Engineer: The site's most distinctive residue is an arginine, on a strand flanked by helices. The target is the bacterial enzyme KdsC, 3-deoxy-D-manno-octulosonate 8-phosphate phosphatase: MTHPHHPPAGRALGDEEFERRARDLRWLLTDVDGVLTDGAMLYGPAGEEMKRFHVRDGLALKLARSTGLRVGLLSARGNRAVEIRARELGLDRLMLGQRDKVGALEALLGEEGISAGQIAYLGDDLPDLGVLGRVGLAFCPADAAAEVCEVAHRVLTTLGGHGAAREAVELILKARGQWRSAVEPFYQRKDPS

The starting design is a 63-residue minibinder: MYYIVRAKEKNGYIAKLGYLENEDGSKTYILRLSYKTEDGLEVTPFLKSNASEEDFEELLKEL

A model of the two together, with the target as the first chain:
Amino acid sequence: MTHPHHPPAGRALGDEEFERRARDLRWLLTDVDGVLTDGAMLYGPAGEEMKRFHVRDGLALKLARSTGLRVGLLSARGNRAVEIRARELGLDRLMLGQRDKVGALEALLGEEGISAGQIAYLGDDLPDLGVLGRVGLAFCPADAAAEVCEVAHRVLTTLGGHGAAREAVELILKARGQWRSAVEPFYQRKDPS
Amino acid sequence: MYYIVRAKEKNGYIAKLGYLENEDGSKTYILRLSYKTEDGLEVTPFLKSNASEEDFEELLKEL
């Protein structure tokens, strides 16, 4: 049941193809605003830009890294809150102020010696279209722009800033057969981070 | 293919000028600035597409 509740992904994949692409991934890249946040712009009294992140996304990004995936943020904006979040989560790459997101993607691919097919990307708005169209697995939150949904392989059921990155990570790790082992330490009273 | 042409470290930053080879044989130059935090996170606070060697030198002066 996809039509009554959520727009279908414009490039939806069958389960077997999704699993094949998930197994090939080496990197998870995500936009920040509208994916890890709800897109709200919050300013403090000194003009500092504030962000509201979701704790479930944070744990999910750490779990993705625990399986050997590299994790990075790709943002057209820059601020200290994003840097703080990336550092506390132990992420691999933080790309801020990247107005040419396709150029940033291409530089990463060349430096890492990988192809776009080995990238999963989460984006929500028009600046993400170029990257979404190139990567092996393209995700967007439920409240993404219509044009973004049209190029996505999966439209998530979760809104940006409300656990969307968590949903994407769960889908990826389950498709890779790695979700159960990634969460096993929590049943054993161990912190996997 | 992405190729790094120039790289220079100054005051804890690494500036790189590289290019992508396009299908028609032309090159798109990309200037990037990065640094690493103590815990190993690589931060790229700046990227300019269609950059030149002059842009690279000007960036270095600002560091």
């Amino acid at each position: 049941m996809t039509h009554p509740h959520h727009p279908p992904a414009g490039r939806a994949l069958g389960d077997e193809e999704f699993e094949r692409r998930a197994r090939d991934l080496r990197w998870l890249l995500t936009d920040v605003d509208g994916v890890l946040t709800d897109g709200a712009m919050l300013y403090g009294p000194a003009g500092e830009e504030m962000k509201r992140f979701h704790v479930r996304d944070g744990l999910a990004l750490k779990l993705a890294r625990s399986t050997g995936l590299r994790v990075g943020l790709l943002s057209a904006r820059g601020n200290r809150a994003v840097e703080i979040r990336a550092r506390e989560l132990g992420l691999d790459r933080l790309m801020l102020g990247q107005r040419d997101k396709v150029g940033a993607l291409e530089a990463l691919l060349g430096e890492e010696g990988i192809s776009a097919g080995q990238i999963a990307y989460l984006g929500d708005d028009l600046p993400d279209l170029g990257v979404l169209g190139r990567v092996g697995l393209a995700f967007c939150p439920a409240d993404a722009a219509a044009e973004v949904c049209e190029v996505a392989h999966r439209v998530l059921t979760t809104l940006g800033g409300h656990g969307a990155a968590r949903e994407a990570v769960e889908l990826i790790l389950k498709a890779r057969g790695q979700w159960r082992s990634a969460v096993e330490p929590f049943y054993q009273r161990k912190d996997p981070s | 293919m992405y190729y790094i042409v120039r790289a220079k470290e100054k005051n804890g930053y690494i500036a790189k000028l590289g290019y992508l080879e396009n299908e028609d044989g032309s090159k798109t130059y990309i200037l990037r600035l990065s640094y690493k935090t103590e815990d190993g996170l690589e931060v790229t606070p700046f990227l300019k597409s269609n950059a030149s060697e002059e842009d690279f030198e000007e960036l270095l002066k600002e560091l």

How do they meet?

Analyst: Nothing here is measured in a lab; structures and outcomes alike are computed. That arginine is the target's Arg93. Binder residues Glu42 and Thr44 pair with its strand through backbone hydrogen bonds to Asp92, Leu94 and Leu96. The binder's Leu41 nestles among target residues Ala86, Arg87 and Leu91 to Leu94, while other binder strands cover the target helix running from Gly103 to Glu111.

Engineer: Is the effect of Y2A on affinity positive, negative or null?

Analyst: Negative, by prediction. The binder's Tyr2 rests on the target's Ala107, Gly110 and Glu111, and with alanine there is no reliable model of the complex. Alanine and glycine leave a helix surface shallow and exposed, so a broad ring probably supplies cover that a methyl group cannot. We keep the starting design.

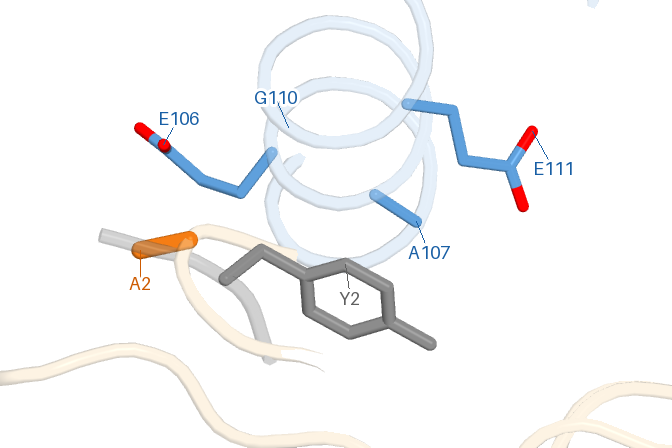
Y2A beside target residues Glu106, Ala107, Gly110 and Glu111, with the old side chain gray, the new one orange and the target's residues blue. Only one of the repeated predictions is pictured each time, with dashes for its possible hydrogen bonds; the text goes by what most predictions agree on, which may be fewer bonds.

Engineer: I'm deciding whether to order T37F. Does it bind better or worse?

Analyst: Worse; predicted binding drops. The binder's Thr37, on its third strand, sits against the target's Arg87. With phenylalanine, the binder's placement becomes uncertain. Aromatic rings can stack on arginine, but this one may be too bulky for the space. Threonine stays.

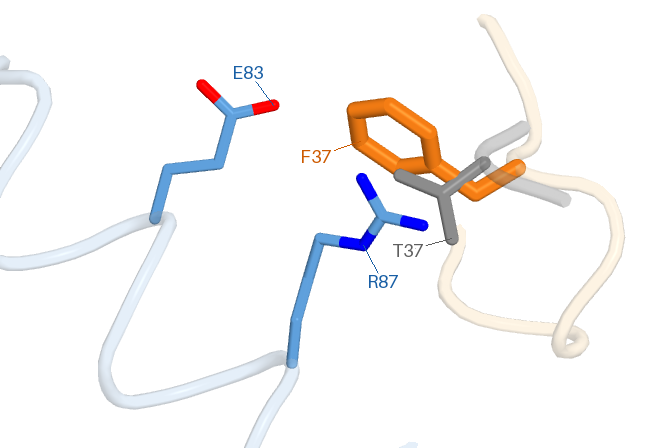
T37F with target residues Glu83 and Arg87.

Engineer: Is L33A worse at binding than the starting design?

Analyst: No, it's predicted to be better. Neither leucine nor alanine at this third-strand position makes lasting contact with the target. Elsewhere, the binder's Tyr2 reaches the target's Glu106, and its Tyr35 loses a hydrogen bond to Glu83. Those shifts don't clearly explain the gain. This becomes the working design.

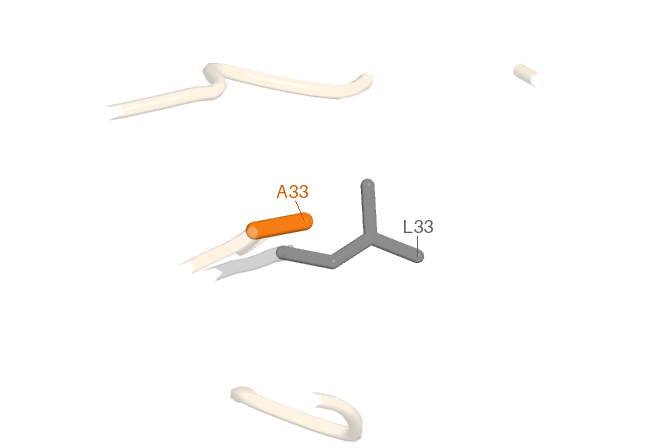
L33A, with no target residue near enough to be drawn.

Engineer: Would E42I make a stronger or weaker candidate?

Analyst: Stronger, the prediction suggests. The binder's Glu42 forms a salt bridge with the target's Arg93, but also lies near the negative Glu111. Isoleucine gives up both the attraction and the repulsion, while retaining the backbone pairing and the contact with Arg93. The binder's Phe46 adds backbone bonds to Leu96 and Gln98, though Tyr2 leaves Gly110. A neutral, beta-branched residue suits a strand, and plausibly outweighs the salt bridge here. The mutation is carried forward.

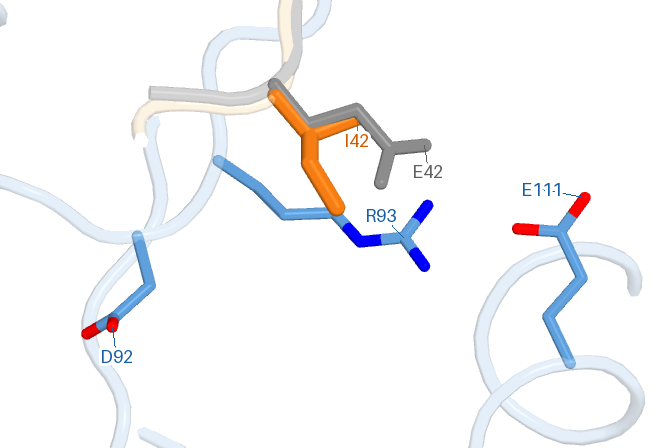
E42I with target residues Asp92, Arg93 and Glu111.

Engineer: Is the combination of A7I, I30Y and R32T an upgrade?

Analyst: Yes, a predicted upgrade. Binder position 7 stays off the interface. Tyr30 keeps isoleucine's contact with the target's Gly103 and extends to Glu106. Arg32 touches Ala107 and forms a salt bridge with Glu111, but sits near the similarly charged Arg93; threonine simply hydrogen-bonds to Glu111.

The binder's Thr44 also gains a hydrogen bond to Arg93, Tyr2 returns to Gly110, Lys16 trades its Glu111 salt bridge for ordinary contact, and Phe46 loses its new backbone bonds. Wider helix coverage and less repulsion could both help, but no single mutation can take the credit. All three join the working design.

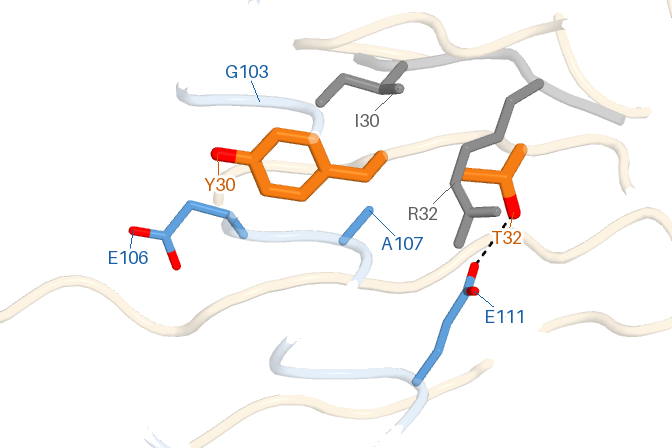
R32T and I30Y with target residues Gly103, Glu106, Ala107 and Glu111.

Engineer: Predict the outcome of Y30F on complex formation.

Analyst: It is predicted to be strongly disfavoured. Phenylalanine still touches the target's Gly103 and Glu106, and adds Ala107. However, the binder's Tyr2 shifts from Ala107 to Glu111, and both Lys16 and Thr32 let go of Glu111. Tyrosine's hydroxyl shows no hydrogen bond to the target, so its role is unclear; it may help seat the ring beside the polar Glu106. Tyr30 remains.

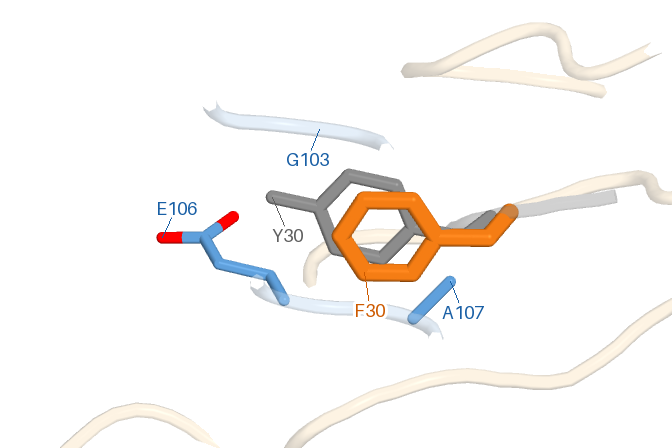
Y30F with target residues Gly103, Glu106 and Ala107.

Engineer: What is the effect on affinity of T32Y, D39Y and L47S together?

Analyst: Strongly negative, as modelled. Tyr32 preserves the hydrogen bond to the target's Glu111 and adds contact with Ala107. In the binder's loop, Tyr39 lies against Arg87 but cannot make aspartate's salt bridge. Ser47 swaps leucine's cover of Gly103 and Ala104 for a hydrogen bond to Gln98. The binder's Lys16, Tyr35 and Thr37 also lose their holds on Glu111, Glu83 and Arg87, respectively. The blame can't be divided, and none of the mutations is kept.

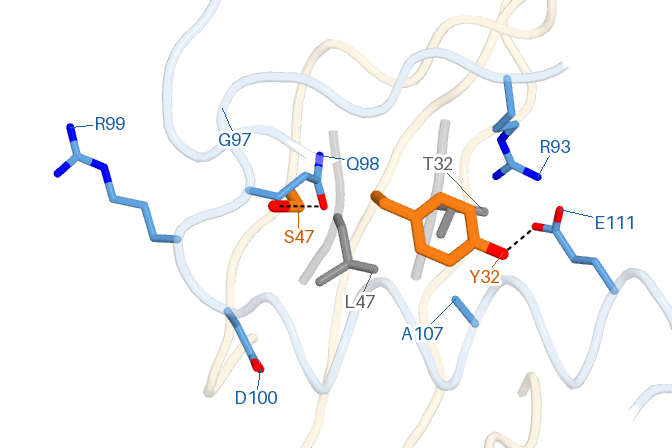
L47S and T32Y with target residues including Arg93, Gln98, Ala107 and Glu111.

Engineer: If I order L47M, should I expect better or worse binding?

Analyst: Neither; the prediction is about the same. Like the binder's Leu47, methionine covers the target's Gly103 and Ala104, and it also reaches Asp100. Both are sizeable nonpolar side chains, which may be what this patch needs. The working design retains leucine.

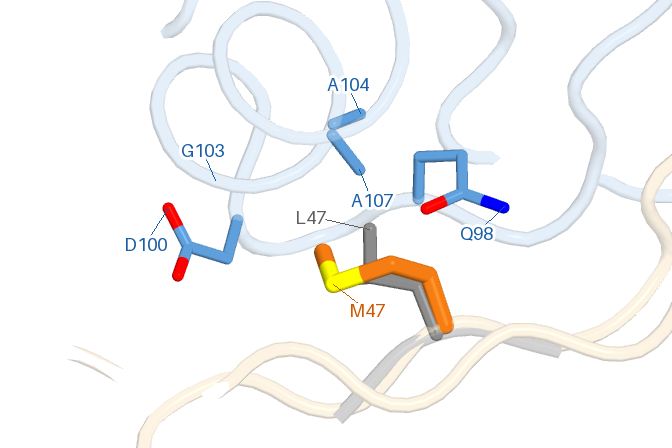
L47M with target residues including Asp100, Gly103 and Ala104.

Engineer: Is L47T worse at binding than the working design?

Analyst: Yes, it's computed to be worse. Threonine keeps the target's Ala104 and hydrogen-bonds to Gln98, but no longer reaches Gly103. The binder's Tyr30 takes over from Tyr2 at Ala107, and Thr44 loses its bond to Arg93. Taken with the methionine and serine designs, this suggests that a polar bond is a poor exchange for nonpolar cover here. Leu47 stays.

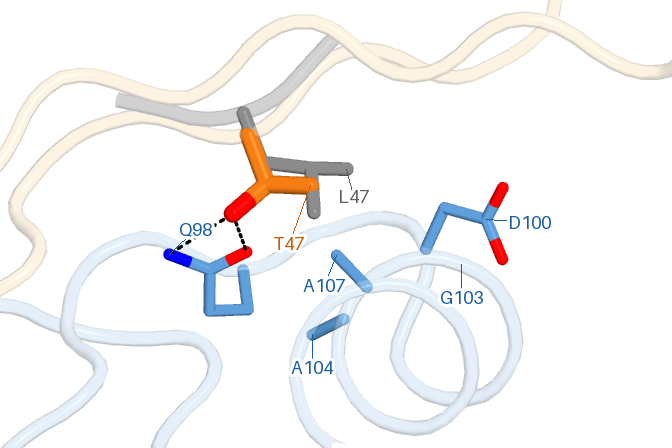
L47T with target residues including Gln98, Gly103 and Ala104.

Engineer: Would F46N be a stronger or weaker candidate?

Analyst: Weaker, going by the prediction. The binder's Phe46, on its fifth strand, only grazes the target's Gln98. Asparagine makes a backbone hydrogen bond with Leu96, yet Tyr30 yields Glu106 to Tyr2, and Thr32 and Thr44 lose their bonds to Glu111 and Arg93. Perhaps the ring supports the binder's own shape, and so positions other residues. We keep it.

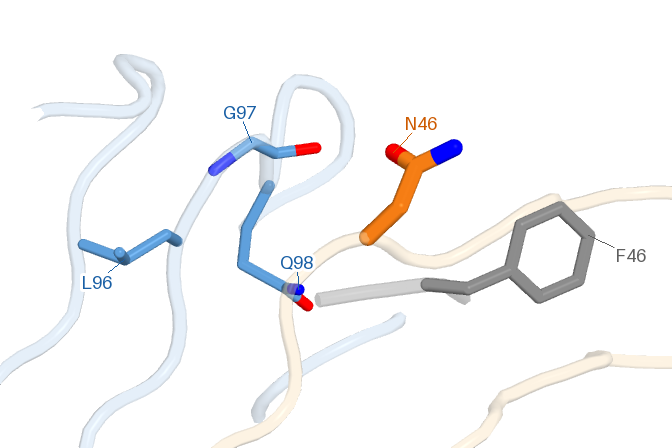
F46N with target residues Leu96, Gly97 and Gln98.

Engineer: Is combining L20F, I42L and L47P an upgrade?

Analyst: No, a large predicted downgrade. The binder's Leu20 hardly reaches the target's Glu106, whereas phenylalanine contacts both it and Gly103. Leu42 reproduces isoleucine's contacts. Pro47 abandons Gly103 and Ala104 for Gly97 and Gln98. The binder's Tyr30 moves from Glu106 to Asp100, and Thr32 releases Glu111, though Lys16 regains its salt bridge there. Proline lacks a backbone NH and often distorts strands, making it a suspect, but this design doesn't isolate it. The set is dropped.

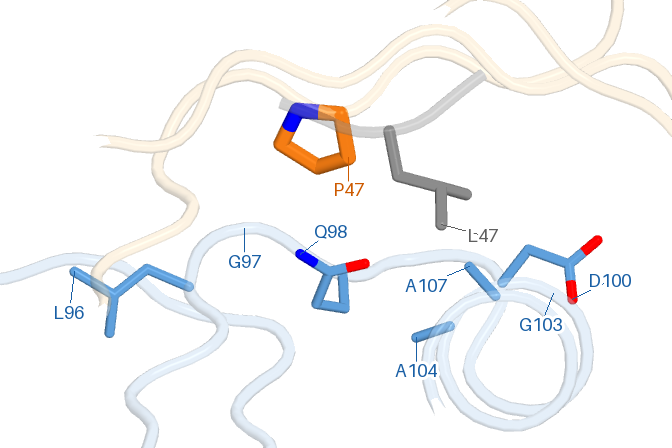
L47P with target residues including Gly97, Gln98, Gly103 and Ala104.

Engineer: What does I42K do to complex formation?

Analyst: It is predicted to be heavily disfavoured. The binder's Ile42 pairs with the target's Asp92 and Leu94 and leans on Arg93; with lysine, no dependable arrangement emerges. Repulsion from Arg93 is a likely cause. Since glutamate also trails isoleucine, either charge may be awkward near both Arg93 and Glu111. Isoleucine stays.

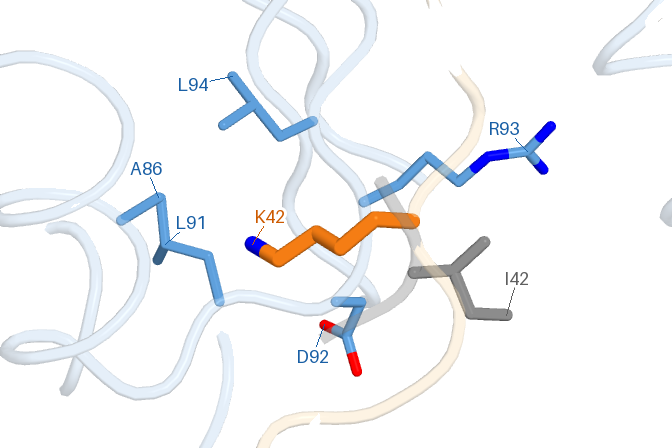
I42K laid onto the working design's pose, with target residues including Asp92, Arg93 and Leu94.

Engineer: Is the effect of L20F alone positive, negative or null?

Analyst: Positive for predicted affinity. Where leucine, on the binder's second strand, just brushes the target's Glu106, phenylalanine spreads over Glu106, Leu109 and Gly110. The binder's Val43 also gains contact with Leu96, while Tyr2 loses Ala107. The ring seems to fill unused helix surface. That points to the other mutations, or the combination, as the trouble in the earlier design containing L20F. Phe20 enters the working design.

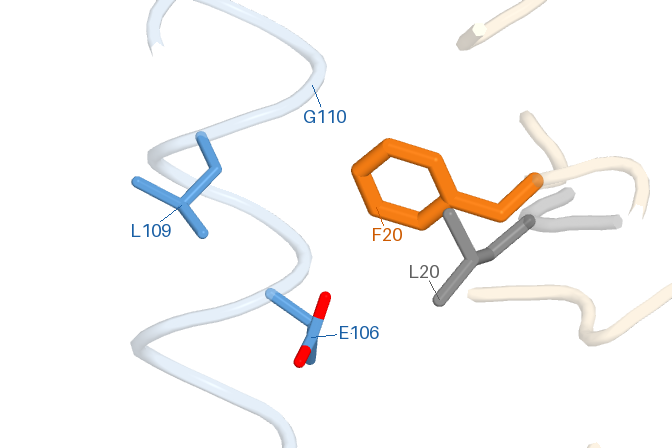
L20F with target residues Glu106, Leu109 and Gly110.

Engineer: I'm considering ordering S49Y. Better or worse?

Analyst: Much worse; modelled binding falls sharply. The binder's Ser49 hydrogen-bonds to Asp100 in a target loop. Tyrosine lies against Asp100 and Gly103 without that bond, and Phe20 comes off Leu109 and Gly110. The extra bulk may tilt the binder away from the helix. Serine remains.

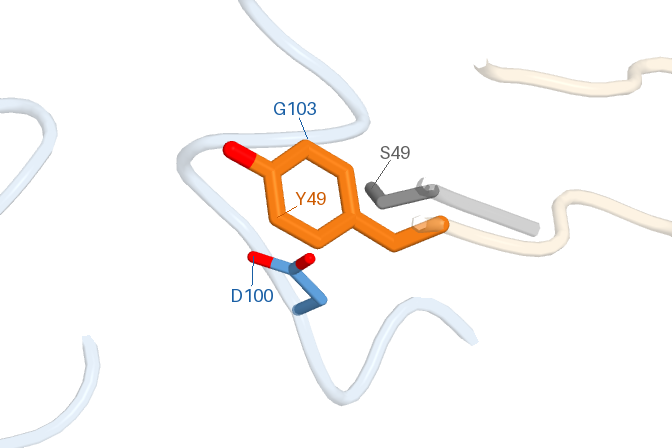
S49Y with target residues Asp100 and Gly103.

Engineer: Is F46G worse at binding than the working design?

Analyst: Yes, far worse in the prediction. Like asparagine, glycine replaces a faint contact with the target's Gln98 with a backbone bond to Leu96. The binder's Tyr2 regains Ala107 and Lys16 its Glu111 salt bridge, but Phe20 loses Leu109 and Gly110, and Tyr30 loses Glu106. Both replacements disturb distant contacts, consistent with a structural role for Phe46, which we retain.

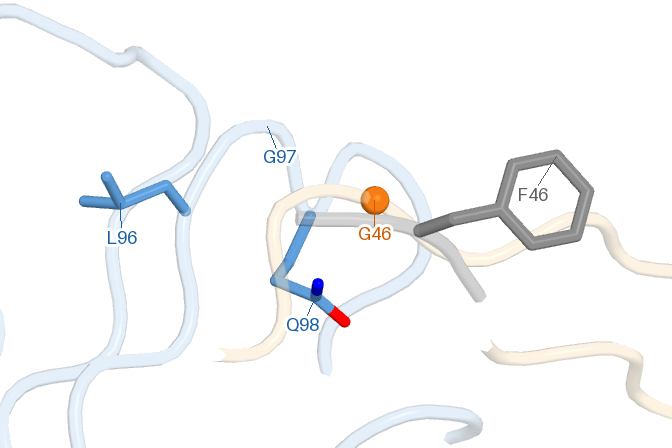
F46G with target residues Leu96, Gly97 and Gln98.

Engineer: Would D39Q be a stronger or weaker candidate?

Analyst: Neither; it's predicted to be equivalent. The binder's Asp39 rests against the target's Arg87 in a salt bridge, while glutamine only skims it, and Val43 loses contact with Leu96. Water may compete for this loop's charge pair, leaving it worth little. The working design is unchanged.

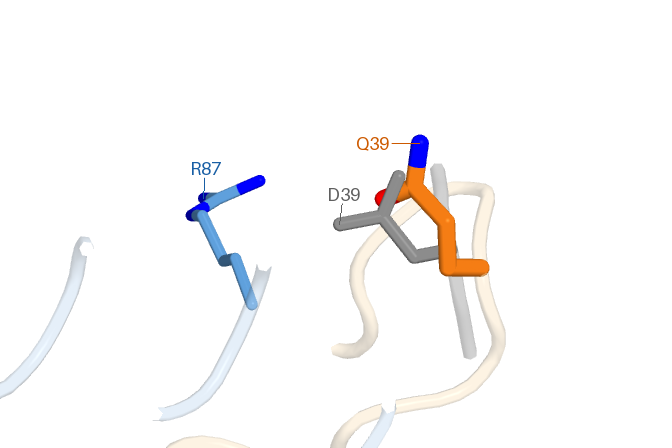
D39Q with target residue Arg87.

Engineer: Which design is best overall?

Analyst: The one carrying A7I, L20F, I30Y, R32T, L33A and E42I. It has a confidently modelled interface and is predicted to bind far better than the start. Its sequence is: MYYIVRIKEKNGYIAKLGYFENEDGSKTYYLTASYKTEDGLIVTPFLKSNASEEDFEELLKEL

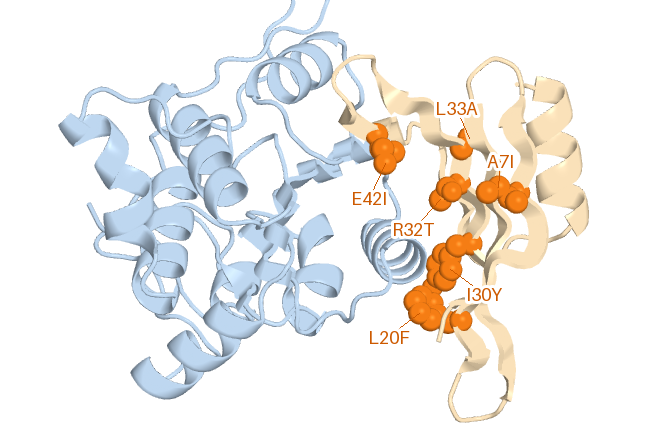
The whole final complex, with the target pale blue, the binder pale orange and side chains that differ from the start as orange spheres.

Engineer: So what does this target want from a binder?

Analyst: The predictions favor strand pairing through binder positions 42 and 44, with neutral isoleucine against the target's Arg93 and Leu41 tucked alongside. They favor aromatic cover of the target helix from Tyr2, Phe20 and Tyr30, and leucine or methionine at 47 over Gly103 and Ala104. Small polar binder residues suit the edges: Ser49 at Asp100, Thr37 at Arg87 and, though never tested alone, Thr32 at Glu111. Phe46 and Ala33 are preferred despite little or no contact, while the salt bridge from Asp39 looks optional.

The predictions argue against charge at binder position 42, bulky rings at 37 or 49, short polar residues at 47, removing the ring at 2 or 46, and stripping the hydroxyl from Tyr30.